Editing a minibinder against a GNAT family N-acetyltransferase

The target is a GNAT family N-acetyltransferase from Pseudomonadota, or possibly one domain of it. Its site combines hydrophobic side chains with polar groups and accessible loop backbone. All structures and binding outcomes described here come from computation, and none has been measured.

Target sequence: MHIALHDKSLEIRLTRAAQQALARRATPLVAEMELLFSCLLRKRVHFGEVLAQSTPVNDRLAVRFRPIMTRHCSVAEGGRTPPSDDFPIANPRPYVPSWLAIDYRRGEWVGTFGYVN

Starting binder, a helical protein of 67 residues: PPEFEPVFAVLRYQLGGDEELYDKTRAEMESAESRSAAEAYLAAVEDHPNAPEIREILEVYIDAKFN

Folding the sequences together gives this model.
Amino acid sequence: MHIALHDKSLEIRLTRAAQQALARRATPLVAEMELLFSCLLRKRVHFGEVLAQSTPVNDRLAVRFRPIMTRHCSVAEGGRTPPSDDFPIANPRPYVPSWLAIDYRRGEWVGTFGYVN
Amino acid sequence: PPEFEPVFAVLRYQLGGDEELYDKTRAEMESAESRSAAEAYLAAVEDHPNAPEIREILEVYIDAKFN
């Protein structure tokens, strides 16, 4: 399925497990596609329930693209996510992904995103 | 363009203060007129101690520039 985000088409790819898990939710899931600018550059997807500044995909799912930064180079060991801030890019449109893939595995949401060409 | 300055800041960090390599790498990326031209330069940084991180940074730049 496709939605518009920052005037670009974003393809949403849901596994059957993700579709079934979404249907069981009482509240919409928010998938935040994060592009981290620190001493490293990383793509990651954070899942939550805060709808502010999100774009609806359907009744159960919304998405958001967010350039972020951290002050520290080290990634938290043991699965902790370090604190992050918005990274204001004058024109974020080139960085907006063309696809988002969402799966649900062993009670956890898993997401990846990327570009075409 | 000002939207790519963040990617080049991360690149500069990962090049470890090698300003000559930074200037050359940035110039090659900015002058590339196609995805394949930019991707061809990735081989030039394969031997750097931080090559995996540098490659990831450059791939995001290429994806964004030609998106």

The binder's first helix lies against target F37, C39, L40 and Y95, while its fourth meets target L41, P94, Y95 and Y115. Each mutant is made from, and compared with, the parent sequence, meaning the best design so far.

The first mutant is D63A. Binder D63, in the fourth helix, rests against target Y115. The mutant scores above the parent sequence and takes its place. Alanine keeps the Y115 contact, while binder P6 trades target F87 for M69 and I89. A small nonpolar group probably suits this aromatic neighbour better than a carboxylate, which is costly to shield from water.

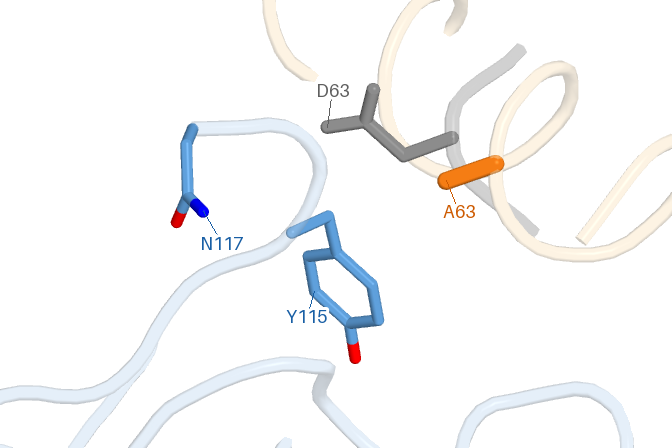
D63A beside target Y115 and N117, with the old side chain in gray, the new one in orange and target residues in blue. Each close-up shows one of several predicted models, with close polar atoms joined by dashes; a bond that most other predictions lack is treated as absent in the text.

V10Y + E56T changes a valine lying against target F37 and L40 and a glutamate that now touches target L41. This mutant comes out far behind in the prediction, and the model cannot place it with confidence. Tyrosine may be too large for the valine's space, though the effects of the two edits cannot be separated.

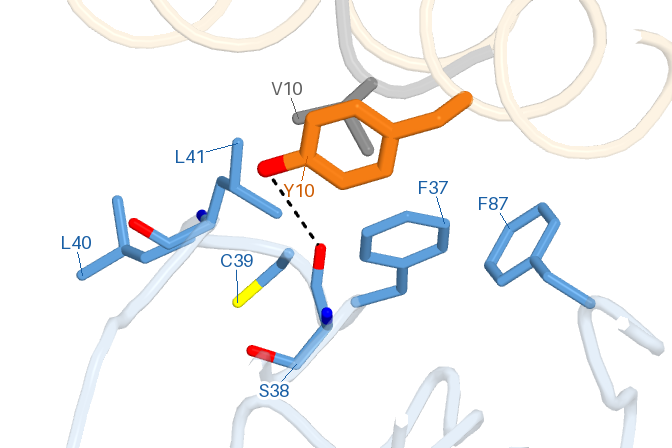
V10Y with target F37, S38, C39, L40, L41 and F87.

A63R puts a long, positive side chain in place of the alanine against target Y115. The result is a poorer predicted binder, so alanine stays. Arginine still reaches Y115, but binder V7 loses target F37 and binder V60 loses target L41. Making room for it may disturb hydrophobic packing elsewhere.

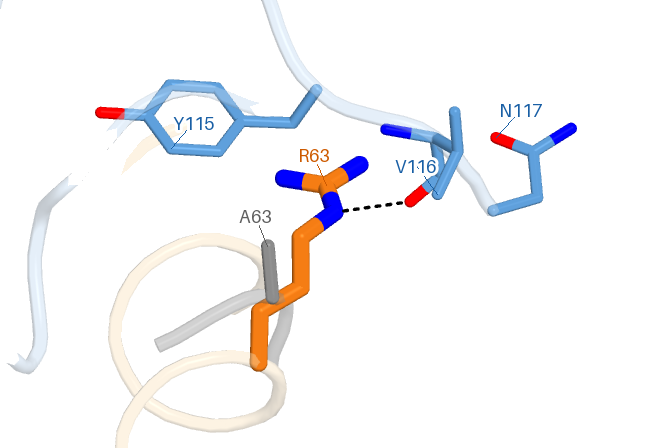
A63R near target Y115, V116 and N117.

A64L enlarges the neighbouring alanine, which sits against target P94 and Y95. It scores far below the parent sequence. Leucine touches target Y95 and Y115 but leaves P94, and binder P6 slips from target M69 and I89 back to F87. The likely problem is bulk where the helix approaches the target closely.

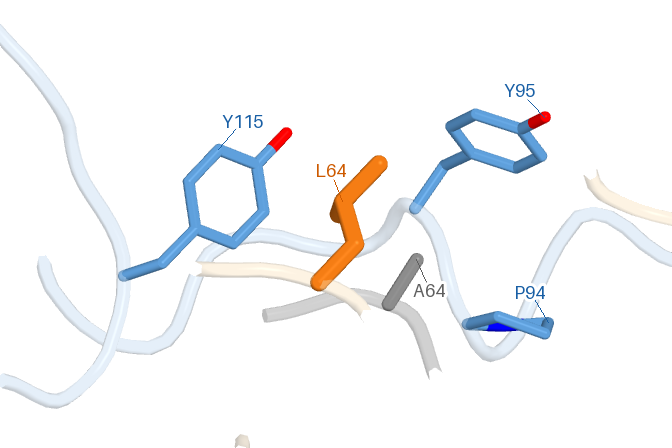
A64L with target P94, Y95 and Y115.

Q14D + E56V replaces a glutamine that hydrogen bonds to the backbone of target C39, along with the glutamate against target L41. By the model, this mutant is much less likely to bind, and no reliable bound arrangement emerges. Aspartate is shorter than glutamine and lacks its hydrogen bond donor, while valine is less suited to a helix than glutamate. Either change could be responsible.

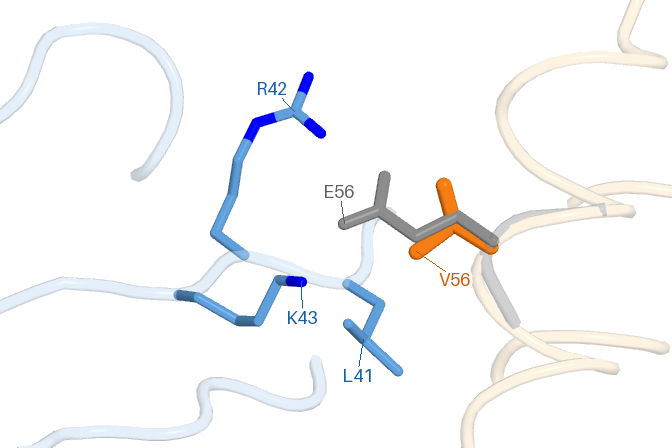
E56V, laid onto the pose of the parent sequence, near target L41, R42 and K43.

D23R + A63E alters a second-helix aspartate with no steady target contact and the alanine on target Y115. The pair is a much poorer predicted binder. Binder R23 makes no steady contact either, while E63 touches target Y115 and V116, and binder P6 loses target M69 and I89. D23R may contribute, but the outcome fits the idea that position 63 prefers a small, uncharged residue.

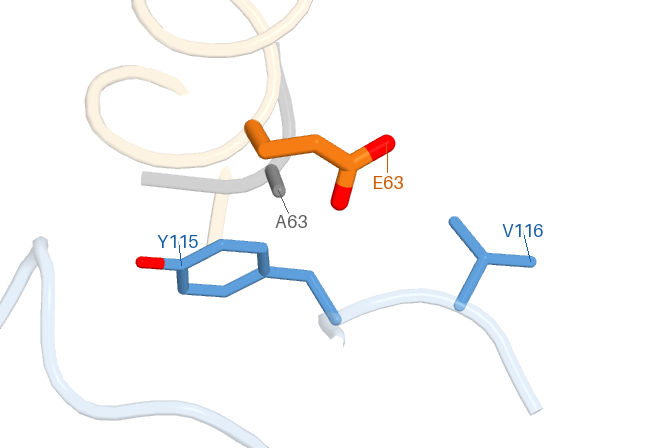
A63E beside target Y115 and V116.

V10K substitutes lysine for the first-helix valine that meets target F37 and L40. The mutant scores far below the parent sequence, and its placement on the target is uncertain. Lysine probably brings both excess length and a charge into a hydrophobic spot. Together with the tyrosine mutant, this suggests a need for something compact and nonpolar.

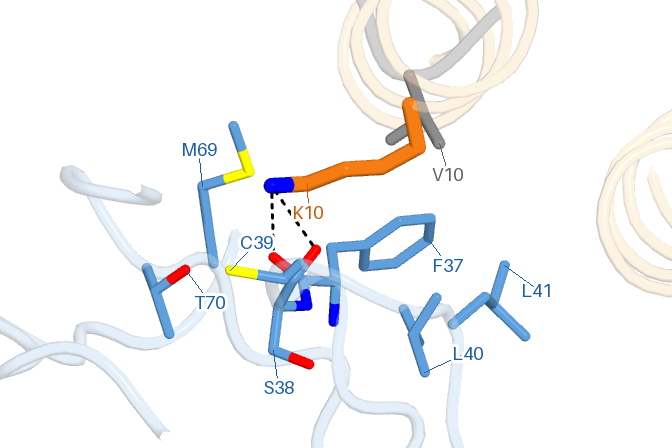
V10K with target F37 through L41, M69 and T70.

P1N + A9R changes the binder's first residue and a first-helix alanine, neither in steady contact with the target. The mutant comes out ahead in the prediction, and both edits join D63A in the parent sequence. Binder N1 remains unengaged, but R9 lies against target M69 and hydrogen bonds to the backbones of target F37 and T70, as well as to the T70 side chain. Arginine's reach and hydrogen bond donors make it the likelier source of the gain, although it is not tested alone.

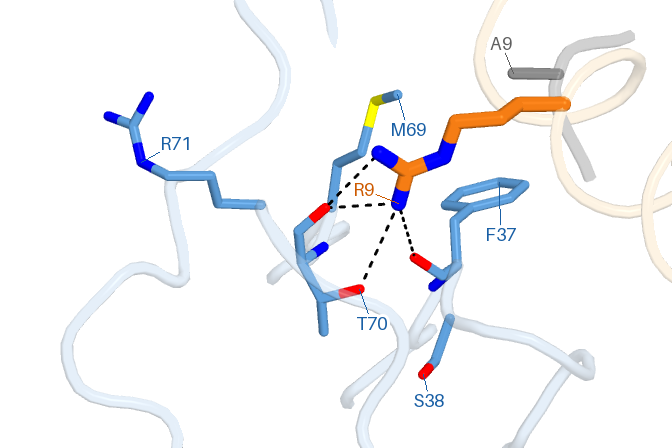
A9R with target F37, S38, M69, T70 and R71.

L15F exchanges a first-helix leucine that has no lasting contact with the target. It scores about level with the parent sequence and is not kept. Phenylalanine also stays out of the interface, which probably explains the result. A backbone hydrogen bond appears between binder E59 and target N117 without evident benefit.

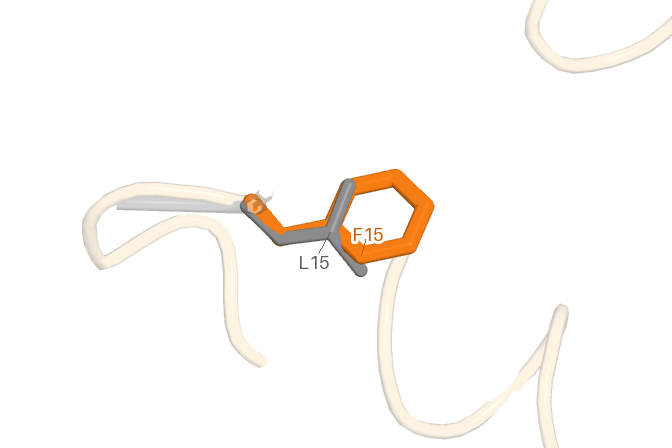
L15F, with no target residue close enough to be drawn.

E39R reverses the charge of a third-helix binder glutamate that only grazes target N117. This is a better predicted binder and becomes the parent sequence. Arginine settles against N117, binder I57 gains target F37 and L41, and binder E59 forms a backbone hydrogen bond with N117. Since N117 ends the target chain as modelled, a long, positive side chain may be favoured near its terminal carboxylate. That attraction might not carry over if the natural protein is longer.

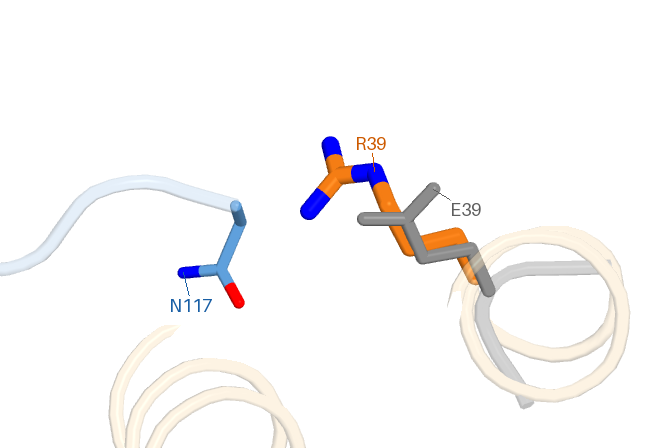
E39R beside target N117.

A64L is now made in this updated parent sequence, where the alanine still contacts target P94 and Y95. It comes out far behind in the prediction. Leucine again trades P94 for Y115, and binder E3, R9 and R39 lose contacts with target N91, T70 and N117, respectively. The edits gained elsewhere apparently make no extra room here.

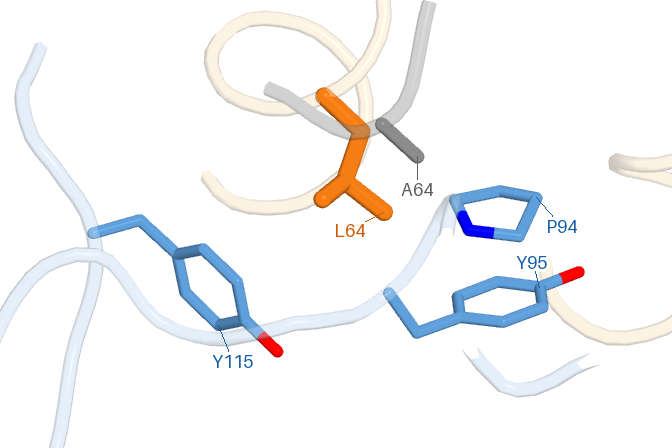
A64L among target P94, Y95 and Y115.

R9H + Q14F replaces the arginine that engages target F37, M69 and T70 and the glutamine bonded to the backbone of target C39. The model finds this mutant much less likely to bind. Histidine retains only M69, and phenylalanine leans on target L40. Both positions lose their hydrogen bonds, and ring packing seems a poor substitute, though each edit's share is unknown.

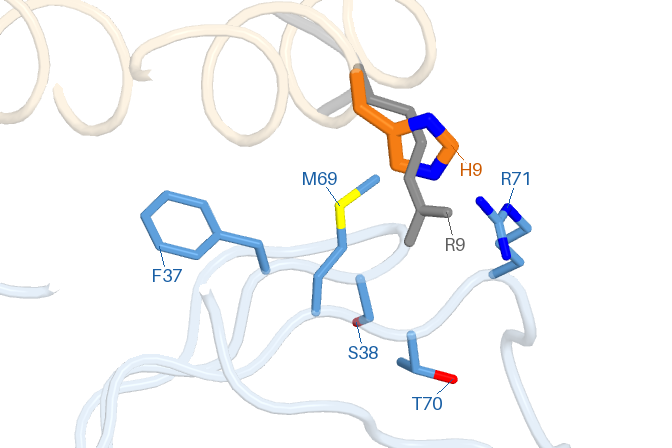
R9H with target F37, S38, M69, T70 and R71.

V7R changes the first-helix valine in contact with target F37 and Y95. It is a far poorer predicted binder, with no dependable pose from which to read contacts. A long, charged side chain probably cannot be accommodated where valine meets these aromatic rings.

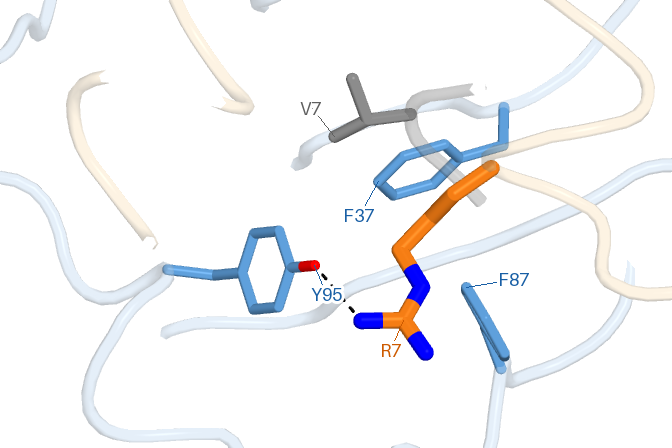
V7R near target F37, F87 and Y95.

I62T alters a fourth-helix isoleucine that just brushes target N117. The mutant scores below the parent sequence. Threonine's contact is equally faint, so the local contacts do not explain the drop. Further away, binder V7 loses target Y95 and binder I57 loses target F37, perhaps because the binder's own packing shifts.

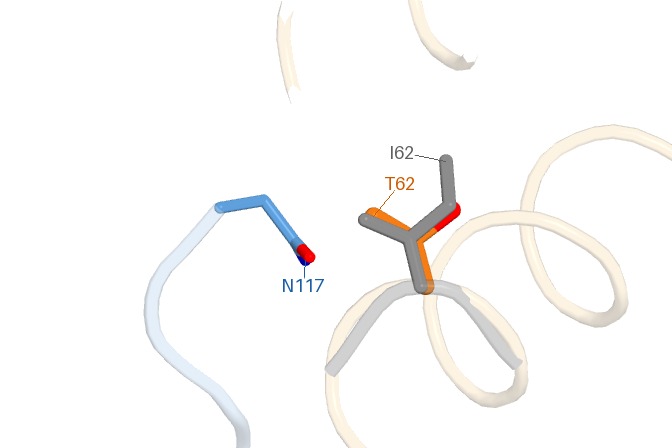
I62T near target N117.

E3S + A64S places serine at two positions. Binder E3 hydrogen bonds to target N91 and has a backbone hydrogen bond with Y95, while binder A64 rests on target P94 and Y95. The mutant falls far behind in the prediction, and the model settles on no convincing complex. The cause could be a lost bond to N91, a hydroxyl pressed against a nonpolar surface, or both.

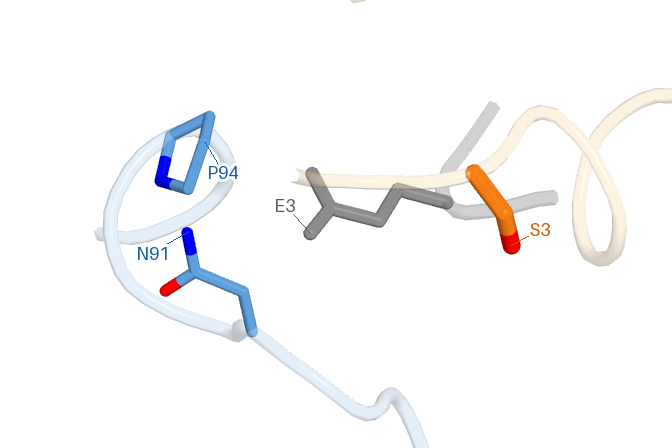
E3S with target N91 and P94.

Y13F + A64G removes the hydroxyl from a tyrosine lying on target C39 and C73, and the methyl group that meets target P94 and Y95. By the model, it is about as likely to bind as the parent sequence, which is retained. Phenylalanine keeps both cysteine contacts, suggesting that the ring matters more than the hydroxyl. Glycine only skims target K8 and P94, but binder F4 picks up target P94 and Y95 and may compensate. The two edits could also offset each other.

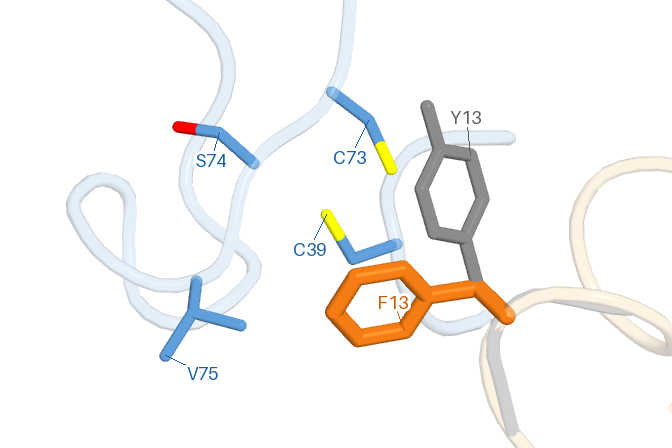
Y13F with target C39, C73, S74 and V75.

P6E + Y13E introduces glutamates in place of the proline against target F37, M69 and I89 and the tyrosine against target C39 and C73. This mutant scores below the parent sequence. Binder E6 loses I89 and E13 loses C73, while binder R9 leaves target M69 and moves a backbone hydrogen bond from target F37 to S38. Charged groups probably cover these nonpolar patches less well, though neither edit is isolated.

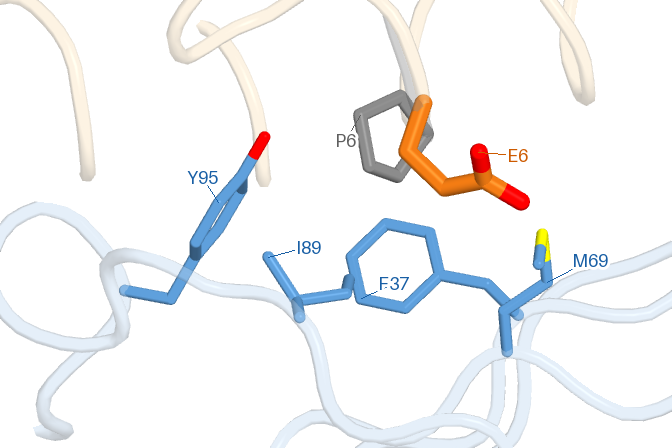
P6E with target F37, M69, I89 and Y95.

The best design overall carries P1N + A9R + E39R + D63A. It scores far above the starting binder, and its interface is predicted with confidence.

Final sequence: NPEFEPVFRVLRYQLGGDEELYDKTRAEMESAESRSAARAYLAAVEDHPNAPEIREILEVYIAAKFN

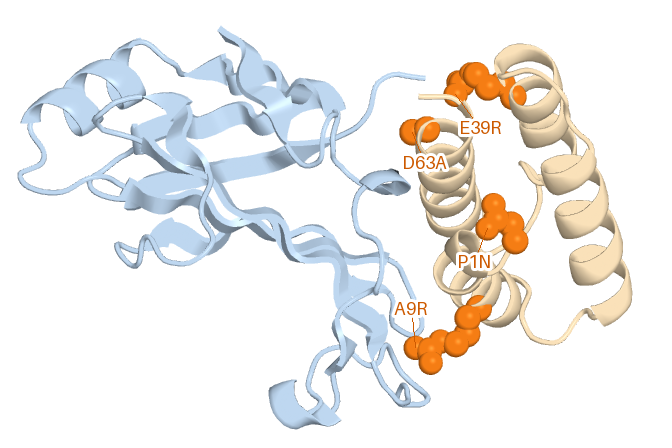
The whole final complex, with the target in pale blue, the binder in pale orange and side chains that differ from the start as orange spheres.

Against this target, the predictions favour a first helix with compact nonpolar residues at binder positions 6, 7 and 10, gathered around target F37, and an aromatic ring at 13 against target C39 and C73. Around that patch they favour polar side chains long enough to reach a hydrogen bond partner: binder E3 to target N91, R9 to target F37 and T70, and Q14 to target C39. Much of this evidence comes from paired edits, so individual roles remain inferences.

In the binder's fourth helix, the modelled interface rests on hydrophobic I57 and V60 near target L41, with alanines at 63 and 64 against target Y115, P94 and Y95. The predictions also favour keeping isoleucine at binder position 62 and placing arginine at 39, beside target N117. They disfavour long, charged residues at binder positions 7 and 10, charge at 63, bulk at 64, and exchanging the hydrogen bonds at 9 and 14 for ring contacts.